# Side-chain swaps in an antibody Fv against the toxin HicA

The target was the toxin HicA from Chloroflexota: MTGLPPLKVREVVKGLQTLGFEKIRQKGGHAIFHHQDCRRALIPIHPAKTVSPYLLSDILKHLEIEENEFLRAAGRR

The starting Fv, numbered sequentially along each chain (H: for heavy, L: for light, no prefix for HicA), was: VH: QVQLQESGPGLVKPSETLSLTCTVSGFPVSKAAWHWVRQAPGKGLEWLGVISPELDTNYNTPFTSRLTISVDTSKNQFSLKLSSVTAADTAVYYCARSRGSSLDHWGQGTLVTVSS VL: EIVLTQSPDFQSVTPKEKVTITCRASQSVGILLHWYQQKPDQSPKLLIKHVSTLLSGIPSRFSGSGSGTDFTLTINSLEAEDAATYYCQQAFKSPSTFGQGTKLEIK

Structure prediction before any mutation:
């Protein structure tokens, strides 16, 4: 069970970029973000949509980013 | 619980290859990013490079032609090879784990001296 | 390459006093700025990640602050065991870099 609210795609992108991820490729409604420590994230990028809290929680767990830390990076806390 | 230990020869001749292994205990090597950092005697810390769980690597610019970082999952180890060494490569070498971009666990360090 | 410049290089401090160490980045590093403590003949130890988040087990006298290019590590009431060299690190852009270090000694 995650405590994340639904975030808009642009908020998720902002959070990742604040944490040092940059978009390196876009394909099929998804964007691939890459960090200098070689971590990668695949983000759905449908305009005006939110990323489900469940999906975002799984992404953050894989990246080992704490949820409150990500919310601050995304401008939501 | 997570422990990292560097091992390898402490003396390497100029022009040869420095080879070190980091043995990881208490955590699967396949589940984190792993770094090498070095410190010349009396000097500061210098980041050398990283290998990801997906086995992608990123090396500090001066080392891109000389440095190889690799993983051996069967032994739960990762390693460093630095070719064509000179006296400037004399340093304490640390292996480290990253979680969330910070280096949260470090080995004890091993001194490697490059000398004739 | 992002250069991190720490100030001061060295400081001799009386116990119980407040110590401030600064780290200035040559360009923005967002919040990917971390602080390490290294005691003589030991490996570095992570104290603070992401500017201000203390690691479990780190005494509350340590705190971090700053944003963008200017960052500060504060020790609010110095204890003798805090004598060490302190490094900032940016992990925002390759290559990852460290500051040159700040050595603290106890008077």
């Amino acid at each position: 069970m995650t405590g994340l609210p639904p975030l808009k795609v642009r908020e998720v992108v902002k959070g990742l970029q604040t944490l040092g991820f940059e978009k390196i490729r876009q394909k099929g409604g998804h964007a691939i973000f890459h960090h200098q420590d070689c971590r990668r994230a695949l983000i759905p990028i449908h305009p005006a949509k939110t990323v489900s809290p469940y999906l975002l929680s799984d992404i953050l767990k894989h990246l080992e980013i704490e949820e409150n830390e990500f919310l601050r990076a995304a401008g939501r806390r | 619980q997570v422990q990292l230990q560097e091992s390898g020869p402490g003396l390497v001749k100029p022009s040869e290859t420095l080879s070190l292994t980091c043995t990881v205990s208490g955590f699967p090597v396949s589940k984190a990013a792993w770094h090498w950092v070095r410190q010349a005697p009396g000097k500061g810390l210098e980041w050398l490079g990283v290998i990801s769980p997906e086995l992608d690597t990123n090396y500090n610019t001066p080392f891109t032609s000389r440095l190889t970082i690799s993983v051996d999952t069967s032994k739960n180890q990762f390693s460093l090879k630095l070719s064509s060494v000179t006296a400037a490569d004399t340093a304490v070498y640390y292996c480290a784990r990253s979680r969330g971009s910070s280096l949260d666990h470090w080995g004890q360090g091993t001194l490697v001296t490059v000398s004739s | 390459e992002i250069v991190l410049t720490q100030s001061p290089d060295f400081q001799s401090v009386t116990p119980k006093e407040k110590v401030t160490i600064t780290c200035r980045a040559s360009q923005s590093v967002g919040i990917l700025l971390h602080w390490y403590q290294q005691k003589p003949d030991q490996s570095p130890k992570l104290l603070i990640k992401h500017v201000s988040t203390l690691l479990s087990g780190i005494p509350s006298r340590f705190s971090g602050s700053g944003s963008g290019t200017d960052f500060t590590l504060t020790i609010n009431s110095l204890e003798a065991e805090d004598a060490a060299t302190y490094y900032c690190q940016q992990a925002f852009k390759s290559p990852s870099t460290f500051g040159q270090g700040t050595k603290l000694e106890i008077k």

The structures and binding outcomes here are all predictions, with no experimental measurements behind them.

## The CDR3 loops and CDR-H1

The first variant was H:Arg99Lys in CDR-H3, where the arginine lay against HicA's Glu64 and formed a salt bridge with it. Neither the starting baseline nor the variant was predicted to be the better binder. Lysine only grazed Glu64, which suggested that this bridge contributed little. Arginine stayed.

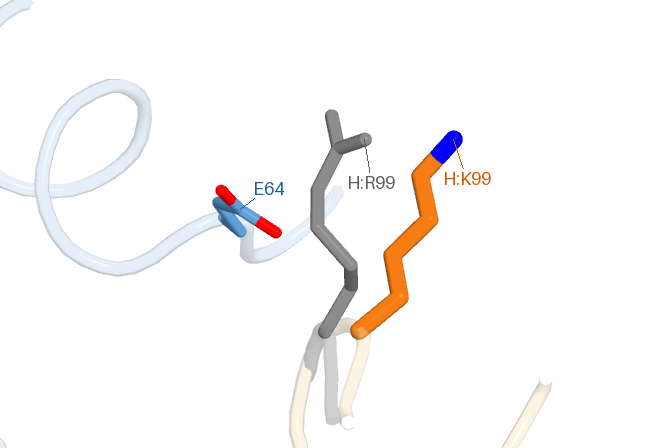
H:Arg99Lys is shown near Glu64, with the old side chain gray, the new one orange and the target residue blue. Dashes in these pictures mark polar contacts in a single prediction; the discussion ignores those that don't recur across predictions.

L:Ala91Lys replaced a CDR-L3 alanine whose backbone hydrogen-bonded to Gln36. With this swap, the Fv ended up with weaker predicted binding, so alanine remained. The lysine could not be placed with confidence. A long, charged side chain may be hard to fit where the backbone comes so close to the target.

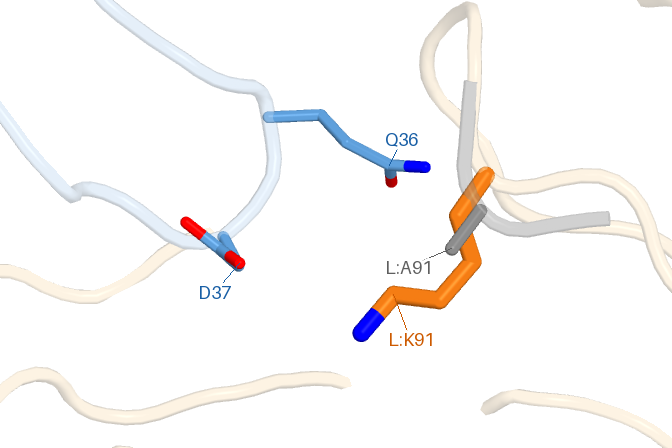
L:Ala91Lys is shown with target residues Gln36 and Asp37.

H:Lys31Asn changed a CDR-H1 residue that had no consistent contact with HicA. What it did, basically, was leave modelled binding as it was, and it was set aside. Asparagine found no steady partner either, which probably explained the indifference.

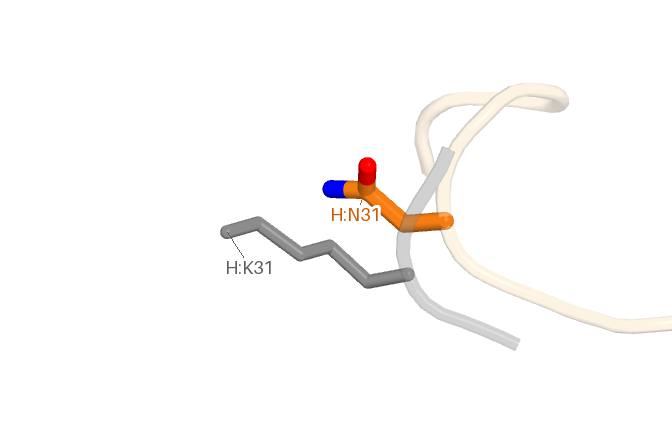
H:Lys31Asn is shown with no target residue near enough to draw.

In the same loop, H:Ala33Arg replaced an alanine that just brushed Asp37. Of the two designs, the variant was by far the better predicted binder, and it became the baseline. Arginine rested against Asp37 and Arg39 and formed a salt bridge with Glu64, while H:Ser52 lost contact with Cys38. The added reach and an acidic partner likely outweighed the cost of approaching the positively charged Arg39.

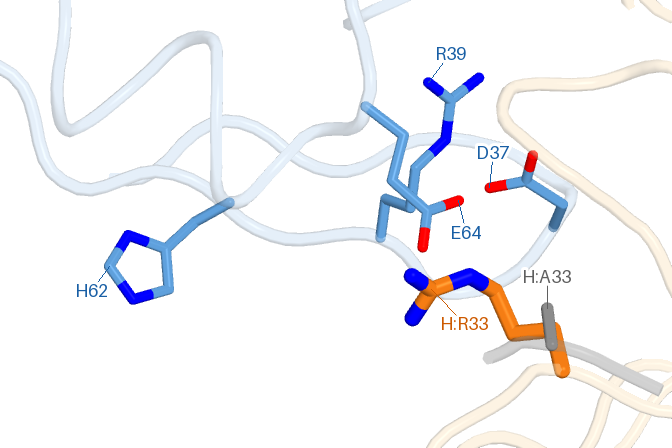
H:Ala33Arg is shown among target residues Asp37, Arg39, His62 and Glu64.

H:Arg99Lys was then repeated on this baseline, where H:Arg99 only skimmed Glu64. The Fv ended up binding about as well as before in the prediction. Lysine made the same marginal contact, so there was apparently little to gain or lose, and arginine was retained.

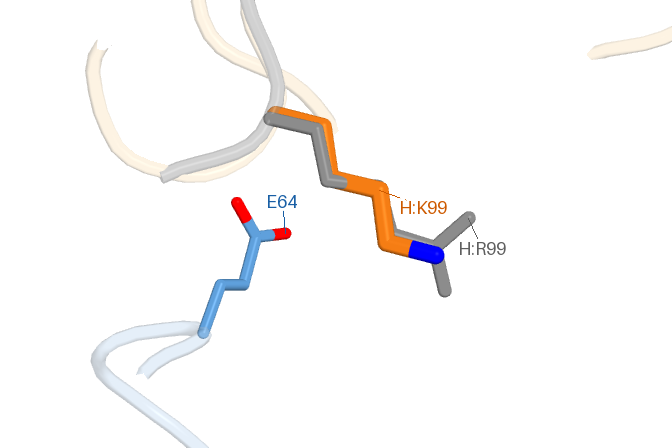
H:Arg99Lys is shown again beside the target's Glu64.

Back in CDR-L3, L:Phe92Met replaced a ring that sat against Gly20. The swap essentially left computed binding unchanged and was not adopted. Methionine still covered Gly20, while L:Lys93 gained a salt bridge to Glu22 and L:Leu32 lost contact with His35. Glycine leaves its backbone accessible, and either hydrophobic side chain seemed able to lie across it.

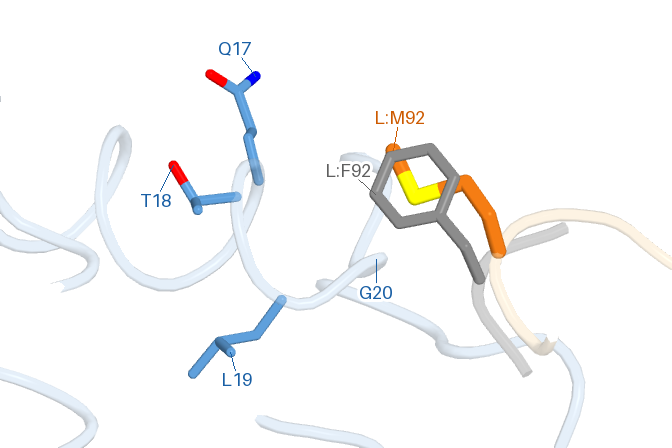
L:Phe92Met is shown with target residues Gln17, Thr18, Leu19 and Gly20.

H:Arg33Asn removed the arginine that touched Asp37 and Arg39 and paired with Glu64. Between baseline and variant, the predictions favored the baseline by a wide margin. Asparagine hydrogen-bonded to the Asp37 backbone, H:Ser52 returned to Cys38, and the L:Ala91 backbone gained a hydrogen bond to His35. These additions apparently could not replace the reach and charge of arginine.

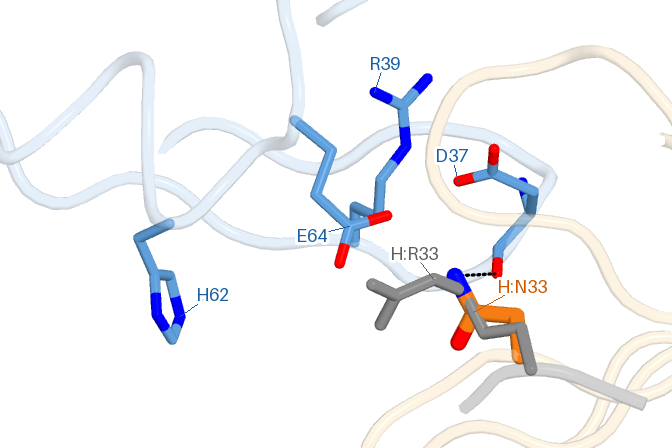
H:Arg33Asn is shown with target residues Asp37, Arg39, His62 and Glu64.

L:Lys93Arg exchanged one positive residue for another in CDR-L3, where lysine had made only glancing contact with Gln36. The Fv ended up with better predicted binding, and the swap joined H:Arg33 in the baseline. Arginine lay along Glu22, formed a salt bridge with it and hydrogen-bonded to the Gly20 backbone. Its broad guanidinium group can engage two neighboring acceptors at once, a plausible advantage over lysine.

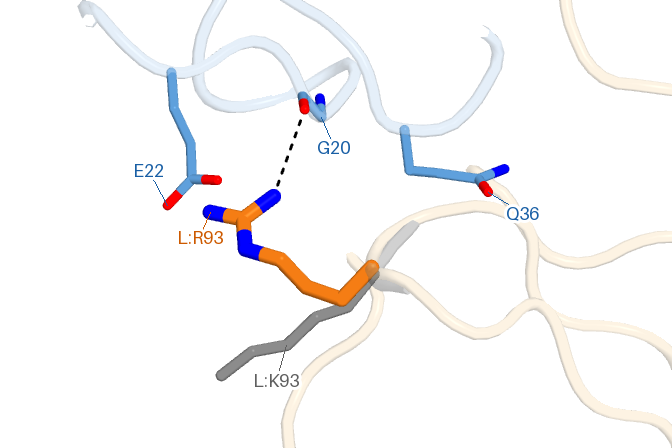
L:Lys93Arg is shown with target residues Gly20, Glu22 and Gln36.

## Heavy-chain residues facing Asp37 to Arg40

H:Arg33Phe came next. In the updated baseline, H:Arg33 still leaned on Arg39, but its bridge to Glu64 no longer appeared. The effect of the swap was to reduce predicted binding, so it was dropped. The ring contacted Cys38 and Arg39, and H:Arg99 settled against Glu64. Since phenylalanine also removed a like-charge pairing, the contacts did not readily explain the loss.

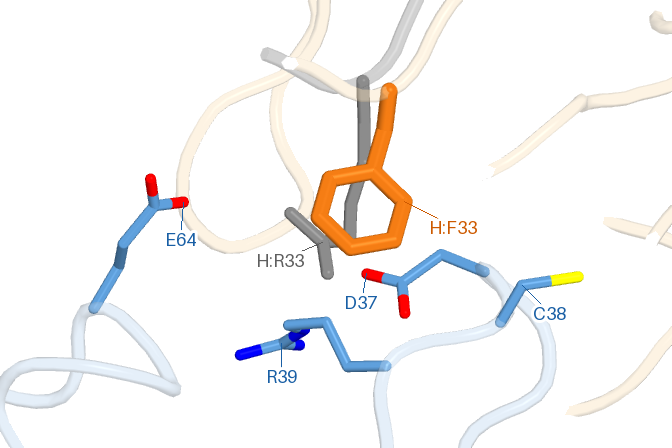
H:Arg33Phe is shown with target residues Asp37, Cys38, Arg39 and Glu64.

In CDR-H2, H:Asp56Gly deleted a side chain that touched Cys38 and formed a salt bridge with Arg40. Of the two, the baseline was the better modelled binder and was kept. Glycine scarcely reached Cys38, although H:Ser52 picked up that contact and H:Arg33 gained a salt bridge to Asp37 and a hydrogen bond to its backbone. Losing the partner for Arg40 was a likely cause, and glycine may also have loosened the loop.

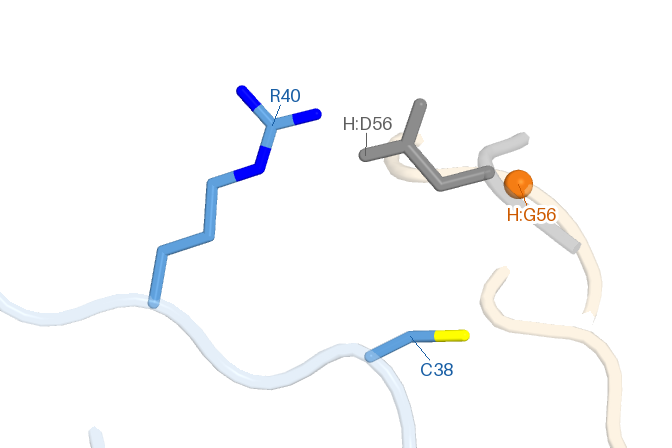
H:Asp56Gly is shown beside target residues Cys38 and Arg40.

H:Arg33Thr put a short, branched residue in place of the arginine lying against Arg39. The Fv ended up a poorer predicted binder, and the baseline stood. Threonine hardly met Asp37, and although H:Ser52 regained Cys38, the H:Gly100 backbone lost a hydrogen bond to Glu64. Like alanine and asparagine, threonine was probably too short to reach Arg39.

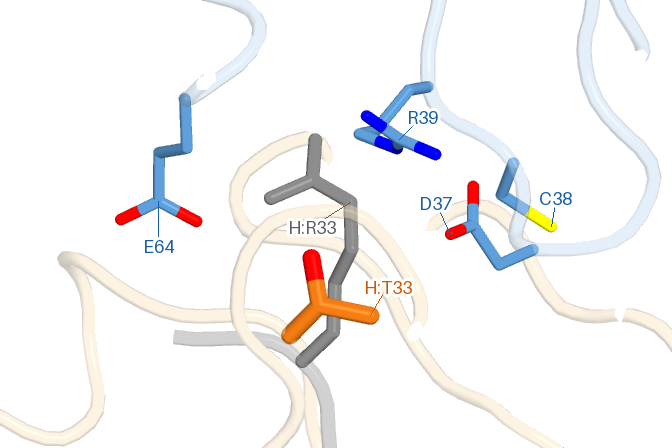
H:Arg33Thr is shown with target residues Asp37, Cys38, Arg39 and Glu64.

## Light-chain residues facing Glu66 and Glu69

L:His50Arg altered a CDR-L2 histidine that sat against Glu69 and hydrogen-bonded to it. Basically, this left expected binding where it was, and histidine stayed. Arginine kept the contact and made a salt bridge instead, while the H:Gly100 backbone bond to Glu64 disappeared. The changes may have cancelled out, or Glu69 may have been equally well served by either partner.

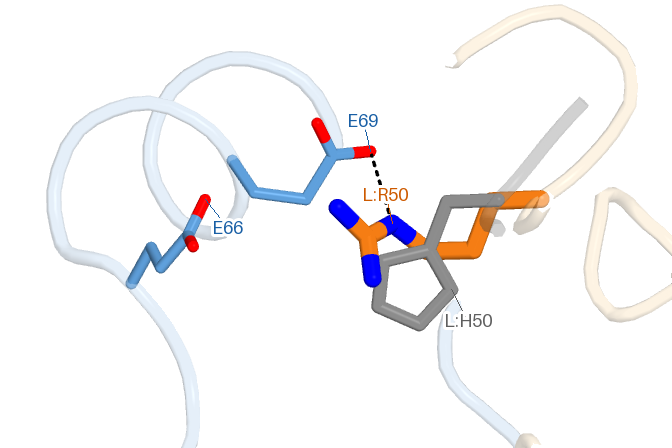
L:His50Arg is shown with target residues Glu66 and Glu69.

Next door in the framework, L:Lys49Arg replaced a lysine at the fringe of Glu66. Neither baseline nor variant emerged as the better predicted binder, so lysine remained. Arginine formed a salt bridge with Glu69. Surface charge pairs often barely repay the cost of shedding water, which may have been the case here.

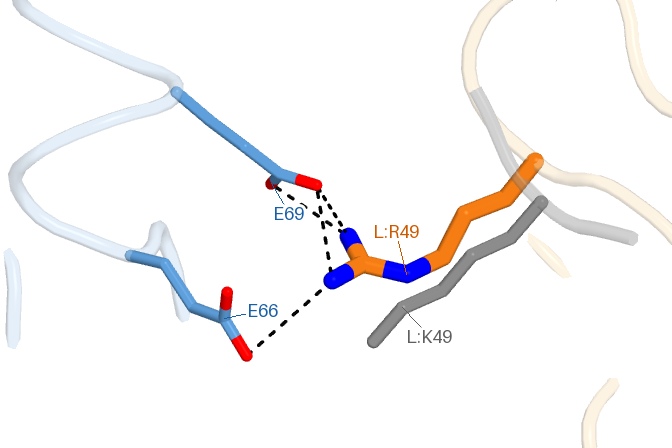
L:Lys49Arg is shown near target residues Glu66 and Glu69.

## The CDR1 loops and CDR-L2

H:Arg33Tyr placed a hydroxyl-bearing ring where arginine had been touching Arg39. The Fv ended up binding less well in the model, and the swap was not kept. Tyrosine lay against Cys38 and Arg39, H:Arg99 gained contact with Glu64, and H:Asp56 lost contact with Cys38. That lost contact could not be a general explanation for aromatic residues, because phenylalanine had fallen behind without losing it.

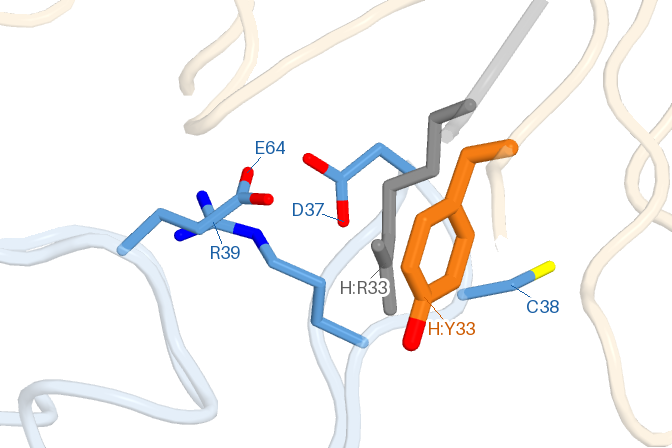
H:Arg33Tyr is shown with target residues Asp37, Cys38, Arg39 and Glu64.

In CDR-L1, L:Leu32Val shortened a side chain that contacted Leu19 and His35. What this did was boost predicted binding, and valine entered the baseline. It kept Leu19 and gave up His35, while the neighboring L:Ile31 gained contacts with Thr18 and Ala73 and a backbone-to-backbone hydrogen bond with Thr18. The smaller residue probably let the loop settle closer to HicA's helices.

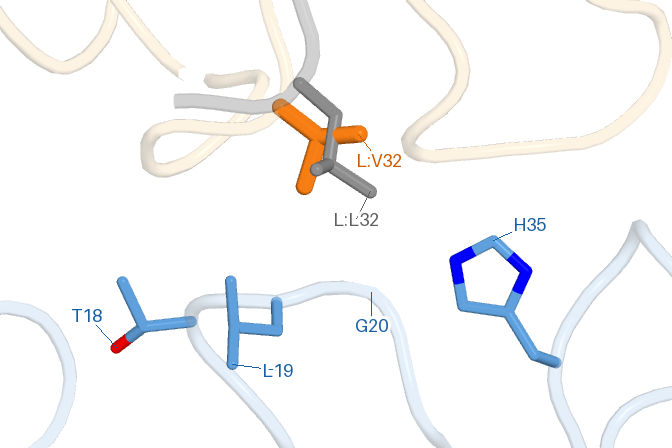
L:Leu32Val is shown with target residues Thr18, Leu19, Gly20 and His35.

H:Arg33Tyr was repeated with L:Val32 present, where the arginine touched both Asp37 and Arg39. This time neither design was the better computed binder, and arginine stayed. Tyrosine again met Cys38 and Arg39, with no contacts lost elsewhere. Its cost therefore seemed to depend on how the rest of the interface was seated.

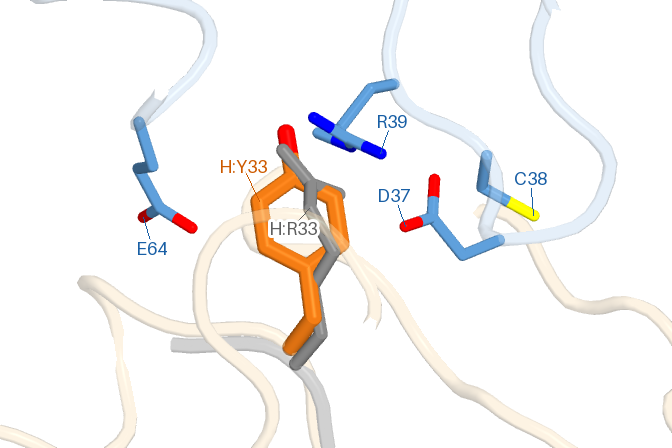
H:Arg33Tyr is shown again among target residues Asp37, Cys38, Arg39 and Glu64.

L:His50Asn replaced the histidine that touched and hydrogen-bonded to Glu69, and whose backbone now also bonded to Arg72. The Fv ended up with about the same predicted binding, and the swap was not carried forward. Asparagine reproduced all of those interactions, though L:Ile31 lost contact with Ala73. Together with the arginine result, this suggested that various hydrogen-bond donors could satisfy Glu69.

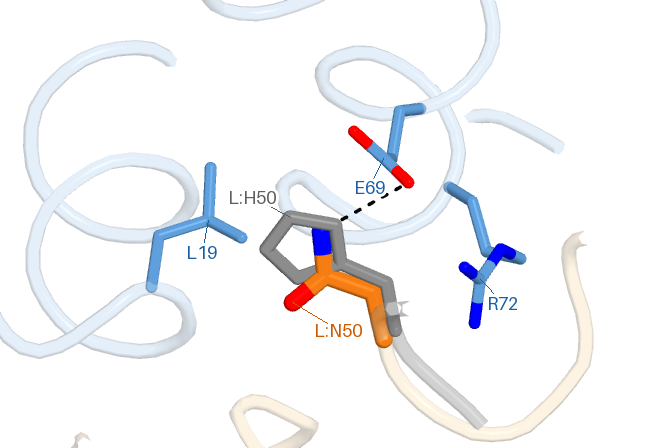
L:His50Asn is shown with target residues Leu19, Glu69 and Arg72.

## The whole interface

The best design overall was H:Ala33Arg + L:Lys93Arg + L:Leu32Val, which was predicted to bind far better than the start. Its sequence was: VH: QVQLQESGPGLVKPSETLSLTCTVSGFPVSKARWHWVRQAPGKGLEWLGVISPELDTNYNTPFTSRLTISVDTSKNQFSLKLSSVTAADTAVYYCARSRGSSLDHWGQGTLVTVSS VL: EIVLTQSPDFQSVTPKEKVTITCRASQSVGIVLHWYQQKPDQSPKLLIKHVSTLLSGIPSRFSGSGSGTDFTLTINSLEAEDAATYYCQQAFRSPSTFGQGTKLEIK

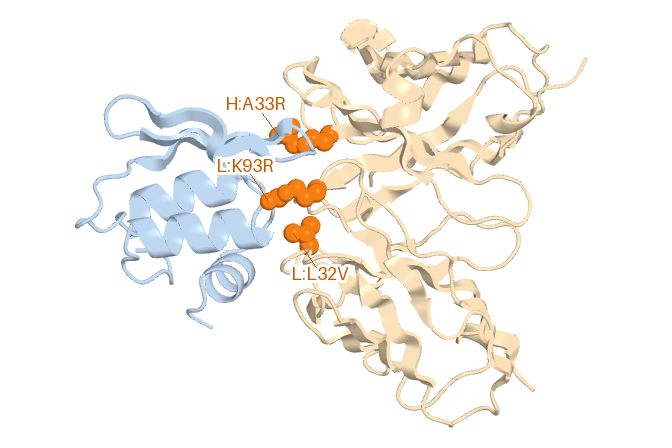
The final complex is shown with HicA pale blue, the Fv pale orange and the side chains that differ from the start as orange spheres.

On the heavy chain, the predictions favored the long, positive H:Arg33 facing Asp37 and Arg39, despite the nearby like charge. Its bridge to Glu64 did not persist, so that pairing was unlikely to be the whole reason. Short residues there were disfavored, and an aromatic ring at best drew level. H:Asp56 beside Cys38 was preferred to glycine, although its bridge to Arg40 was also absent from the final model.

On the light chain, the predictions favored L:Arg93 spanning Glu22 and the Gly20 backbone, and the compact, hydrophobic L:Val32 on Leu19, with L:Ile31 close against Thr18. There was more latitude elsewhere: arginine or lysine at H:99 and L:49, phenylalanine or methionine at L:92, and histidine, asparagine or arginine at L:50. The changes to avoid, by these predictions, were a short side chain at H:33, glycine at H:56, and lysine in place of the small L:Ala91, whose backbone bonded directly to HicA.